Engineer: How does a nanobody grip a mostly helical surface where greasy side chains sit among polar and charged ones? That is the problem posed by this site on an HTH cro/C1-type domain-containing protein from Desulfuromonas.

The target is: MSTITGEDRMSHGNNQKTPLQKLLSLRDLSVSQIANATGLGYHAIQKTIKQQRCRPETRQAIAQFLGLPYDHLWGDCANEHLNRLIRQEIEKHTACHQQSLRAAYLPEDN

The starting nanobody is: QVQLQESGGGLVQAGGSLRLSCAASGITLNMYITAWYRQTPGKQRERIAIIFSTGDAQYVDSVKGRFTISRDDAKNTMYLQMNSLIPEDTAVYYCNLNGYVRGRYNEFWGRGTQVTVSS

Predicted starting complex, target first:
């Protein structure tokens, strides 16, 4: 997966997933699951994942749920750390002995 | 094998106190979000207290100020100190661990311990 440079100023990024949202999807983790696990409200978790809310307590709870350092989710290099984890999730599927499964994950619109 | 063993429950008079313990084996508590739940017959299980690895704790309003969750990492044990007990606190109390650890989501439950508060 790649981001189009030059045009990547997504002022309307409401339609695109953030790297954290992509990681959660690849791990089959939902906002409801995180809310239940952390004891925080669904909307508080959702807004924090979308970076529409920056309360440190909610950020810390999400980091602990994911077993990741706080700064890897919310720090200056968070996108780099998250994109590395995203690639690791994709590679887990391609490390299986099944060639057809690997082909199914290749992007069609590159 | 992962095991969670609750203890410290029993019958207590209203106004009394109990301390519940949850001893863990086969797992390290501080790698997980840890919590106490309770359940009365015919109702859904309710989380009443939660403690994070930072030591921060959160409580539902009905127990705030009366119950204290804590953790002793050296003993790998979580506690619930329950003071000023009322008959509405009568329930089975469960310890719970959850989190995304080692590439998967894990959740573990104890078997529960009965707390009965008489008036």
């Amino acid at each position: 997966m790649s981001t189009i440079t030059g045009e990547d100023r997504m002022s309307h990024g409401n339609n695109q997933k953030t790297p954290l949202q992509k990681l959660l999807s690849l791990r089959d983790l939902s906002v409801s699951q995180i809310a239940n696990a952390t004891g925080l409200g669904y909307h508080a978790i959702q807004k924090t994942i979308k970076q529409q809310r920056c309360r440190p307590e909610t950020r810390q709870a999400i980091a602990q749920f994911l077993g990741l350092p706080y700064d890897h989710l919310w720090g200056d290099c968070a996108n780099e750390h998250l994109n590395r984890l995203i690639r690791q999730e994709i590679e887990k599927h391609t490390a299986c002995h099944q060639q057809s499964l690997r082909a199914a994950y290749l992007p069609e619109d590159n | 094998q992962v095991q969670l063993q609750e203890s410290g429950g029993g019958l207590v008079q209203a106004g009394g106190s109990l301390r519940l313990s949850c001893a863990a084996s086969g797992i390290t508590l501080n790698m997980y979000i840890t919590a106490w739940y309770r359940q009365t017959p015919g109702k859904q299980r309710e989380r009443i207290a939660i403690i994070f690895s930072t030591g921060d704790a959160q409580y539902v309003d009905s127990v705030k100020g009366r119950f204290t969750i804590s953790r002793d990492d050296a003993k790998n044990t979580m506690y619930l100190q329950m003071n000023s007990l009322i008959p509405e606190d009568t329930a089975v109390y469960y310890c719970n661990l959850n989190g995304y650890v080692r590439g998967r989501y894990n959740e573990f439950w104890g078997r529960g311990t009965q707390v009965t508060v008489s008036s």

Analyst: The structures and binding changes here all come from computation, not laboratory measurement. Numbering is sequential along each chain and follows no antibody scheme.

Engineer: In the binder, CDR2's S53 makes a backbone hydrogen bond to target Q64. CDR3's Y100 rests against target R27, L29 and L66 and bonds backbone to backbone with F65. Should I expect S53I with Y100E to boost binding?

Analyst: No, expect a steep decline, with no reliable pose. Trading an aromatic ring for a charge beside leucines may be costly, though either replacement could be responsible.

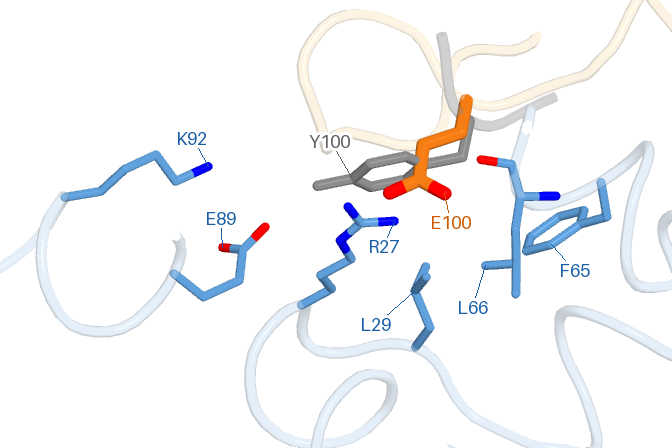
Y100E laid onto the earlier pose, with the old side chain gray, the new one orange, and target residues including R27, L29 and L66 blue. These views use one predicted model apiece and draw its polar contacts as dashes; only those that persist from model to model count as bonds in the text.

Engineer: In CDR3, G99 grazes target F65 and G103 grazes target K92. Tell me whether the G99S, G103A candidate gains or loses affinity.

Analyst: It loses predicted affinity, and its placement is uncertain. The loop may need glycine's compactness or flexibility.

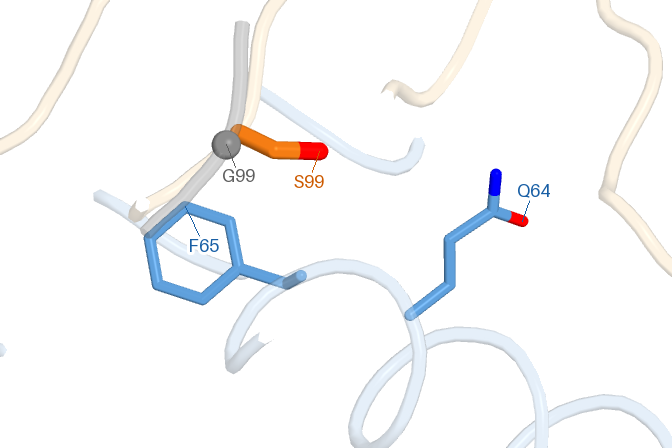
G99S near target Q64 and F65.

Engineer: CDR2's F52 lies against target A61 and Q64. Tell me whether F52N affects binding when paired with Y100D, which removes the ring from the target's leucines.

Analyst: It seems to: modelled binding weakens greatly, with no dependable pose. Both replacements swap rings for short polar groups, probably sacrificing nonpolar packing.

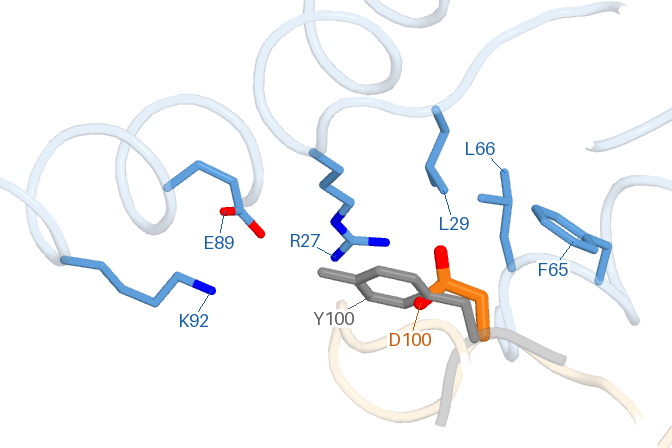
Y100D laid onto the earlier pose near target R27, L29 and L66.

Engineer: CDR2's T54 touches target Q60. Should I expect a boost from T54H plus Y100Q, again at the leucine patch?

Analyst: No, expect about the same binding, so the start remains the running best. H54 still touches target Q60. Q100 hydrogen-bonds to target R27, contacts F65 and L66, and keeps the backbone bond, which may make up for the ring.

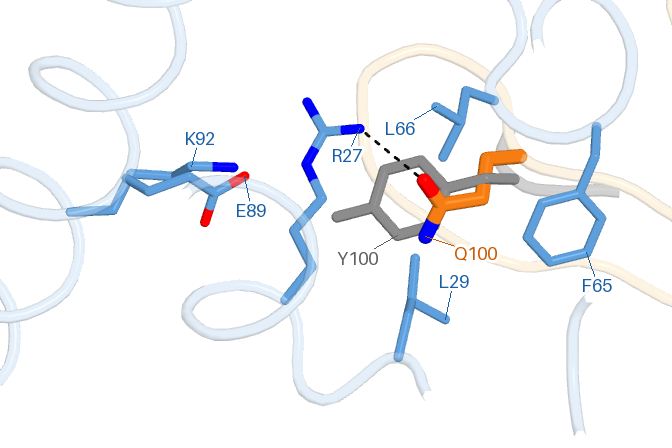
Y100Q near target R27, F65 and L66.

Engineer: CDR1's I33 sits against target Q64 and F65, while CDR3's N98 touches target A37 and hydrogen-bonds to its backbone. Does I33L with N98D gain or lose affinity?

Analyst: It loses heavily in the prediction, and no clear pose emerges. Aspartate lacks asparagine's side-chain hydrogen-bond donor, which could matter beside the target backbone.

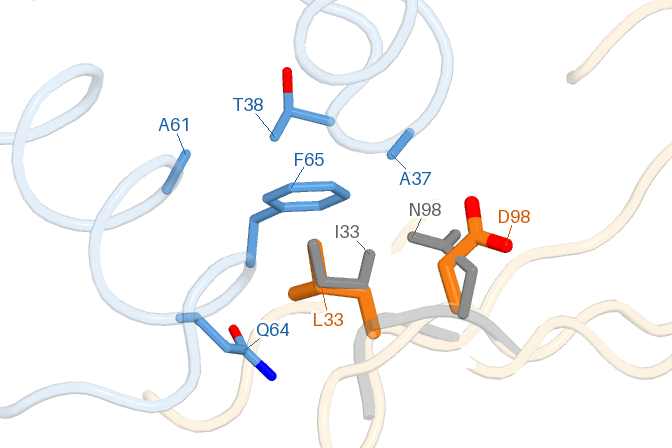
I33L and N98D laid onto the earlier pose near target A37, Q64 and F65.

Engineer: Binder F52 and S53 both meet target Q64, by packing and a backbone bond respectively. Tell me whether F52W with S53G affects binding.

Analyst: It seems to: predicted binding weakens, and the new contacts are uncertain. Tryptophan may crowd the site, or glycine may loosen CDR2.

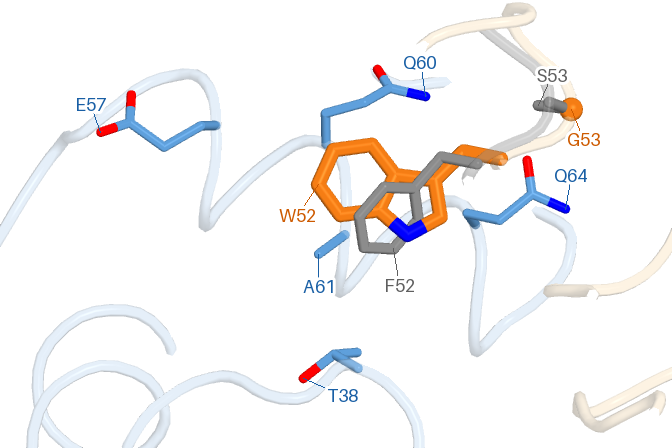
F52W and S53G near target T38, A61 and Q64.

Engineer: Should I expect a boost from S53A, at the backbone bond to target Q64, with Y100I at the leucine patch?

Analyst: No, expect a large decline, without a trustworthy pose. Hydrophobicity alone may not suffice at binder position 100, but losing the serine hydroxyl could also contribute.

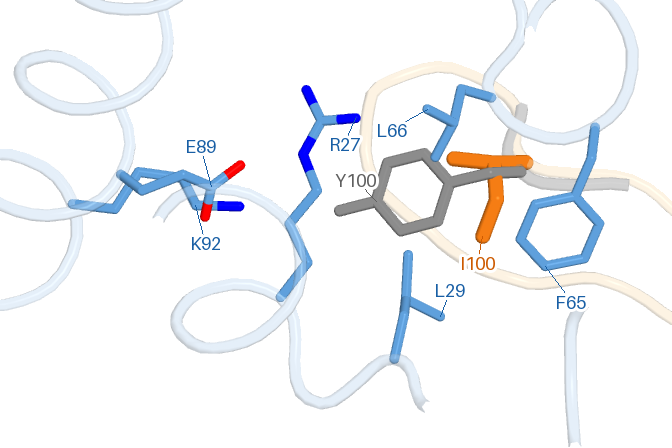
Y100I laid onto the earlier pose near target R27, L29 and L66.

Engineer: CDR1's Y32 makes a backbone hydrogen bond to target Q64, and binder F52 covers target A61 and Q64. Does Y32R with F52L gain or lose affinity?

Analyst: Neither; predicted affinity is about unchanged, and the pair is not kept. R32 only skims target Q64 through G67. L52 retains target A61, and binder I33 trades target F65 for A61. That repacking may compensate for the smaller side chain.

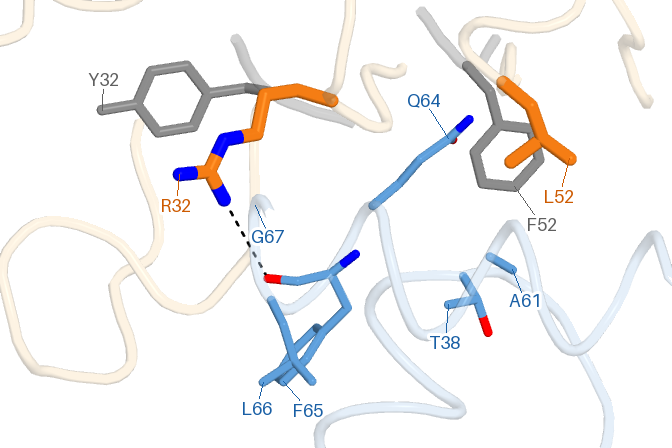
F52L and Y32R near target A61, Q64 and F65.

Engineer: Neither CDR1's M31 nor CDR3's R102 has a consistent target contact. Tell me whether M31Q with R102S affects binding.

Analyst: It seems to: predicted binding improves, making this the running best. Q31 brushes target Q64, S102 has no regular partner, and binder F52 now also reaches target T38. The loops may settle differently, making the benefit indirect.

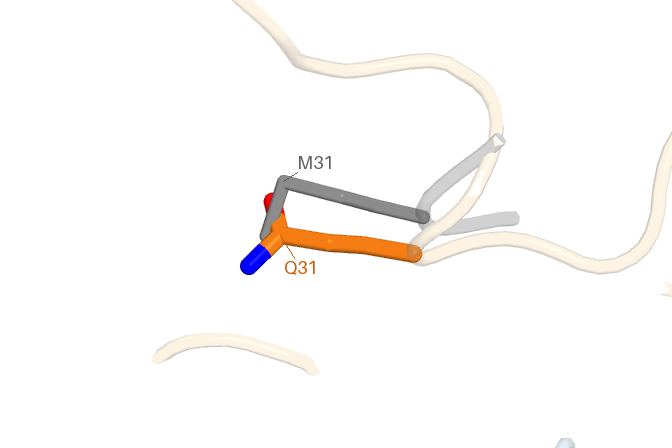
M31Q, with no target residue close enough to draw.

Engineer: Binder I33 now touches target T38, Q64 and F65, and binder Y100 adds a hydrogen bond to target R27. Should I expect I33G with Y100S to boost binding?

Analyst: No, expect a sharp decline. The pose is unresolved, but shrinking both side chains probably strips away too much packing surface.

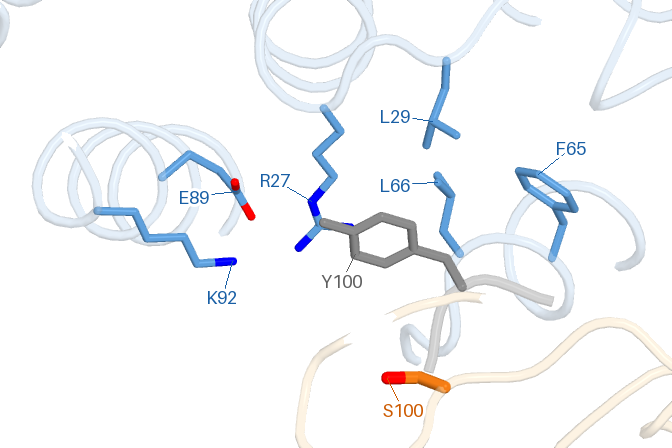
Y100S laid onto the earlier pose near target R27, L29 and L66.

Engineer: CDR2's Q58 lightly touches target T38 and L40, while CDR3's E107 has no stable contact. Does Q58N with E107N gain or lose affinity?

Analyst: It gains predicted affinity, and both replacements join the running best. Neither asparagine consistently touches the target, so contacts don't explain the gain.

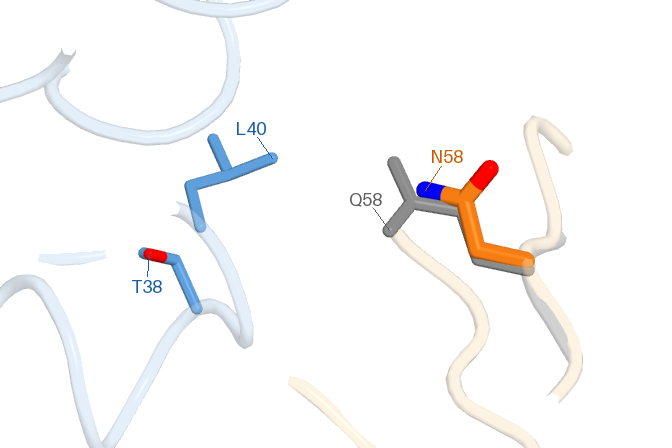
Q58N near target T38 and L40.

Engineer: I33V shortens the side chain against target T38, Q64 and F65, and N107E restores glutamate at a position without regular contacts. Does that pair affect binding?

Analyst: It seems to: computed binding weakens. V33 keeps target Q64 and F65 but loses T38, while E107 still lacks a partner. Either the lost packing or the returning charge could be the cause.

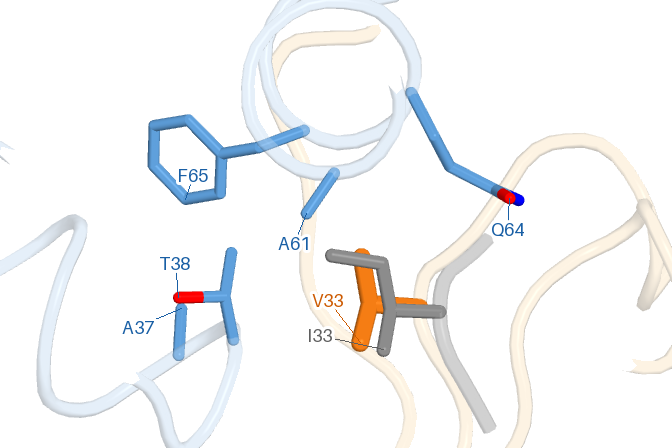
I33V near target T38, Q64 and F65.

Engineer: CDR2's I50 leans on target T38, and binder G99 just reaches target F65. Should I expect I50A with G99L to boost binding?

Analyst: No, expect a large drop and no convincing pose. Alanine may leave a gap, while leucine may strain a loop shaped around glycine.

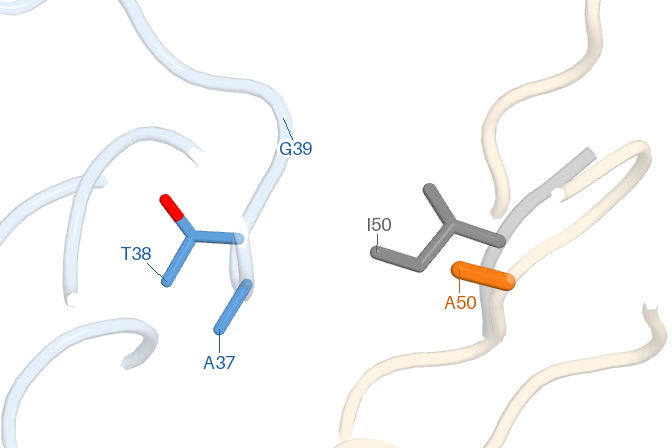
I50A near target A37, T38 and G39.

Engineer: Does affinity rise or fall with I50Q, at that same contact with target T38, plus Y100E at the leucine patch?

Analyst: Predicted affinity falls steeply. The pose shifts, and neither new residue holds a contact. Binder Y32 and S53 lose their backbone bonds to target Q64, and binder F52 leaves target T38. The original side chains may help hold the whole interface in register.

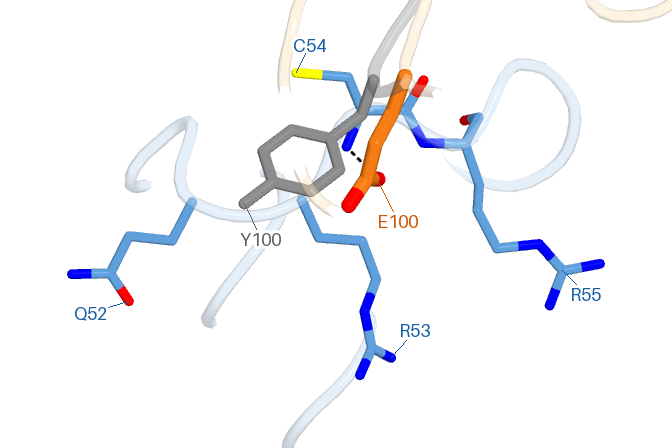
Y100E near target Q52, R53, C54 and R55, with the old binder laid onto the new pose.

Engineer: CDR3's Y105 lies against target L29 and F65, and binder G99 grazes the latter. Tell me whether G99K with Y105F affects binding.

Analyst: It seems to: modelled binding weakens severely, leaving the placement uncertain. Phenylalanine keeps the ring, and every candidate replacing G99 has declined, so I suspect the lysine, though it isn't isolated.

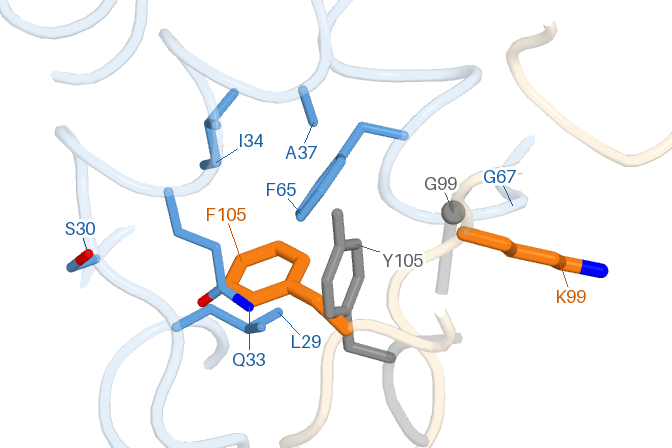
Y105F and G99K laid onto the earlier pose near target L29, A37 and F65.

Engineer: Should I expect a boost from I33L, against target T38, Q64 and F65, with Y100W, against target R27, L29 and L66?

Analyst: No, expect little change, so the running best stands. Both keep their contacts, and L33 adds target A37. Leucine and a larger ring seem to fit, which points to N98D as the likelier cause of the earlier decline with I33L.

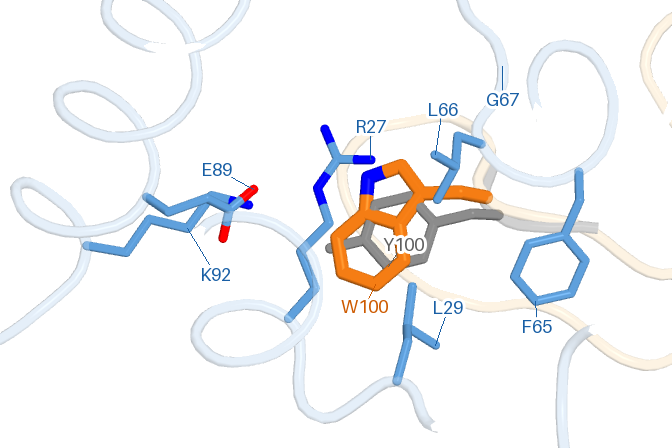
Y100W near target R27, L29, F65 and L66.

Engineer: Binder F52 covers target T38, A61 and Q64, and binder Y105 covers target L29 and F65. Does F52E with Y105Q gain or lose affinity?

Analyst: It loses a great deal of predicted affinity, with no reliable pose. Polar replacements probably suit these largely nonpolar contacts poorly.

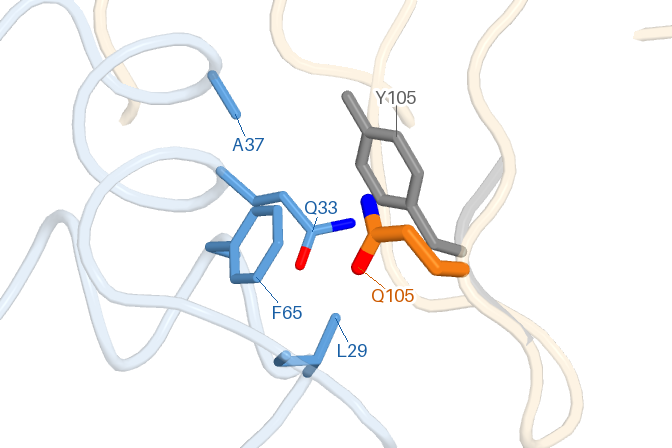
Y105Q near target L29, Q33, A37 and F65.

Engineer: CDR1's N30 skims target Q64, and binder N98 rests on target A37. Tell me whether N30D with N98Y affects binding.

Analyst: It seems to: computed binding weakens sharply, and the pose is unclear. Tyrosine may be too bulky beside target A37, though the new aspartate could contribute.

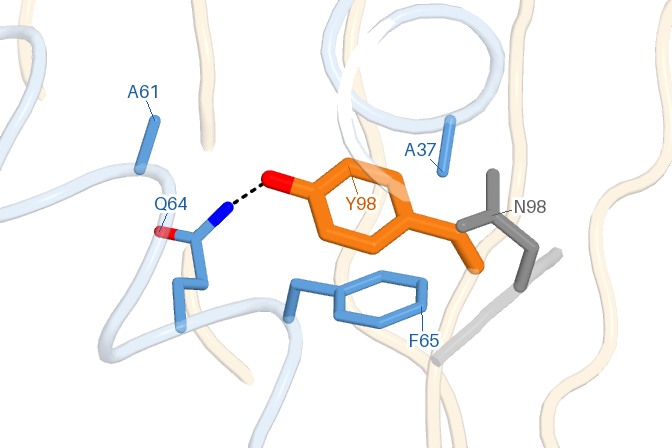
N98Y near target A37, A61, Q64 and F65.

Engineer: Should I expect a boost from N30R, at that light contact with target Q64, plus N106Q, at a CDR3 position without a regular partner?

Analyst: Yes, a boost is predicted, and this becomes the running best. R30 still only brushes target Q64, and Q106 has no lasting contact, so the contacts leave the gain unexplained.

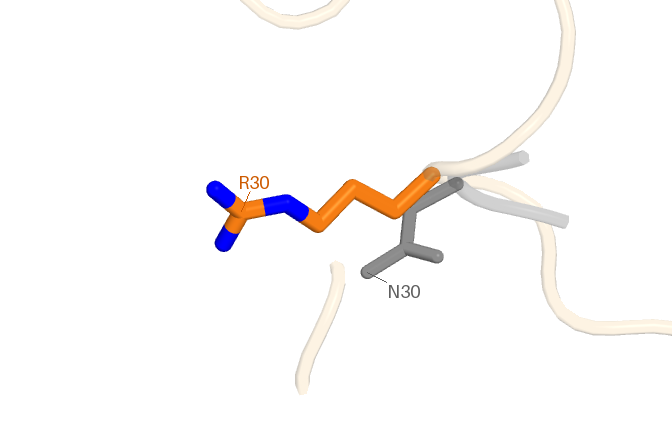
N30R, with no target residue close enough to draw.

Engineer: Which design comes out best overall?

Analyst: That last candidate, carrying N30R, M31Q, Q58N, R102S, N106Q and E107N. Its predicted binding is far better than the start's, with moderate confidence in the interface.

Its sequence is: QVQLQESGGGLVQAGGSLRLSCAASGITLRQYITAWYRQTPGKQRERIAIIFSTGDANYVDSVKGRFTISRDDAKNTMYLQMNSLIPEDTAVYYCNLNGYVSGRYQNFWGRGTQVTVSS

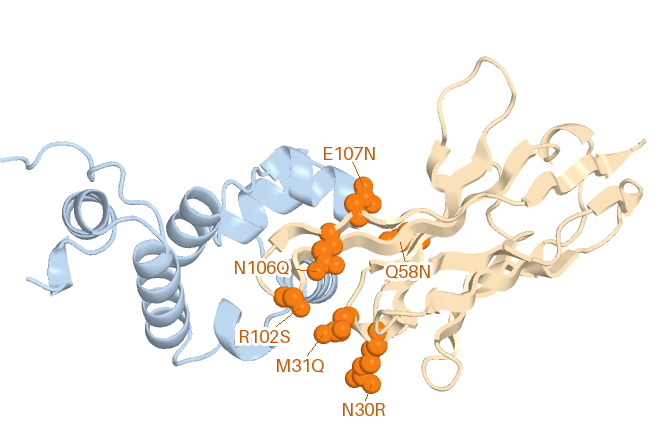
The final complex, with the target pale blue, the binder pale orange, and side chains that differ from the start as orange spheres.

Engineer: What does this target want from a binder?

Analyst: The predictions favor keeping a nonpolar core of binder I33, I50 and F52 over target T38, A61, Q64 and F65, with Y100 on the target's leucine patch and Y105 on its F65. They also favor keeping the hydrogen bonds from binder Y32 and S53 to target Q64, and from framework R47 and CDR3's N98 to the target backbone at N36 and A37. Leucine appears tolerated at binder positions 33 and 52, as does tryptophan or glutamine at 100.

They disfavor replacing G99, shrinking I33 or I50, making 50 or 52 polar, putting aspartate or tyrosine at 98, and putting an acid, serine or isoleucine at 100. The predicted gains all come from polar or charged replacements at loop positions with little or no target contact. Because every candidate carries two replacements, each single-position preference remains an inference.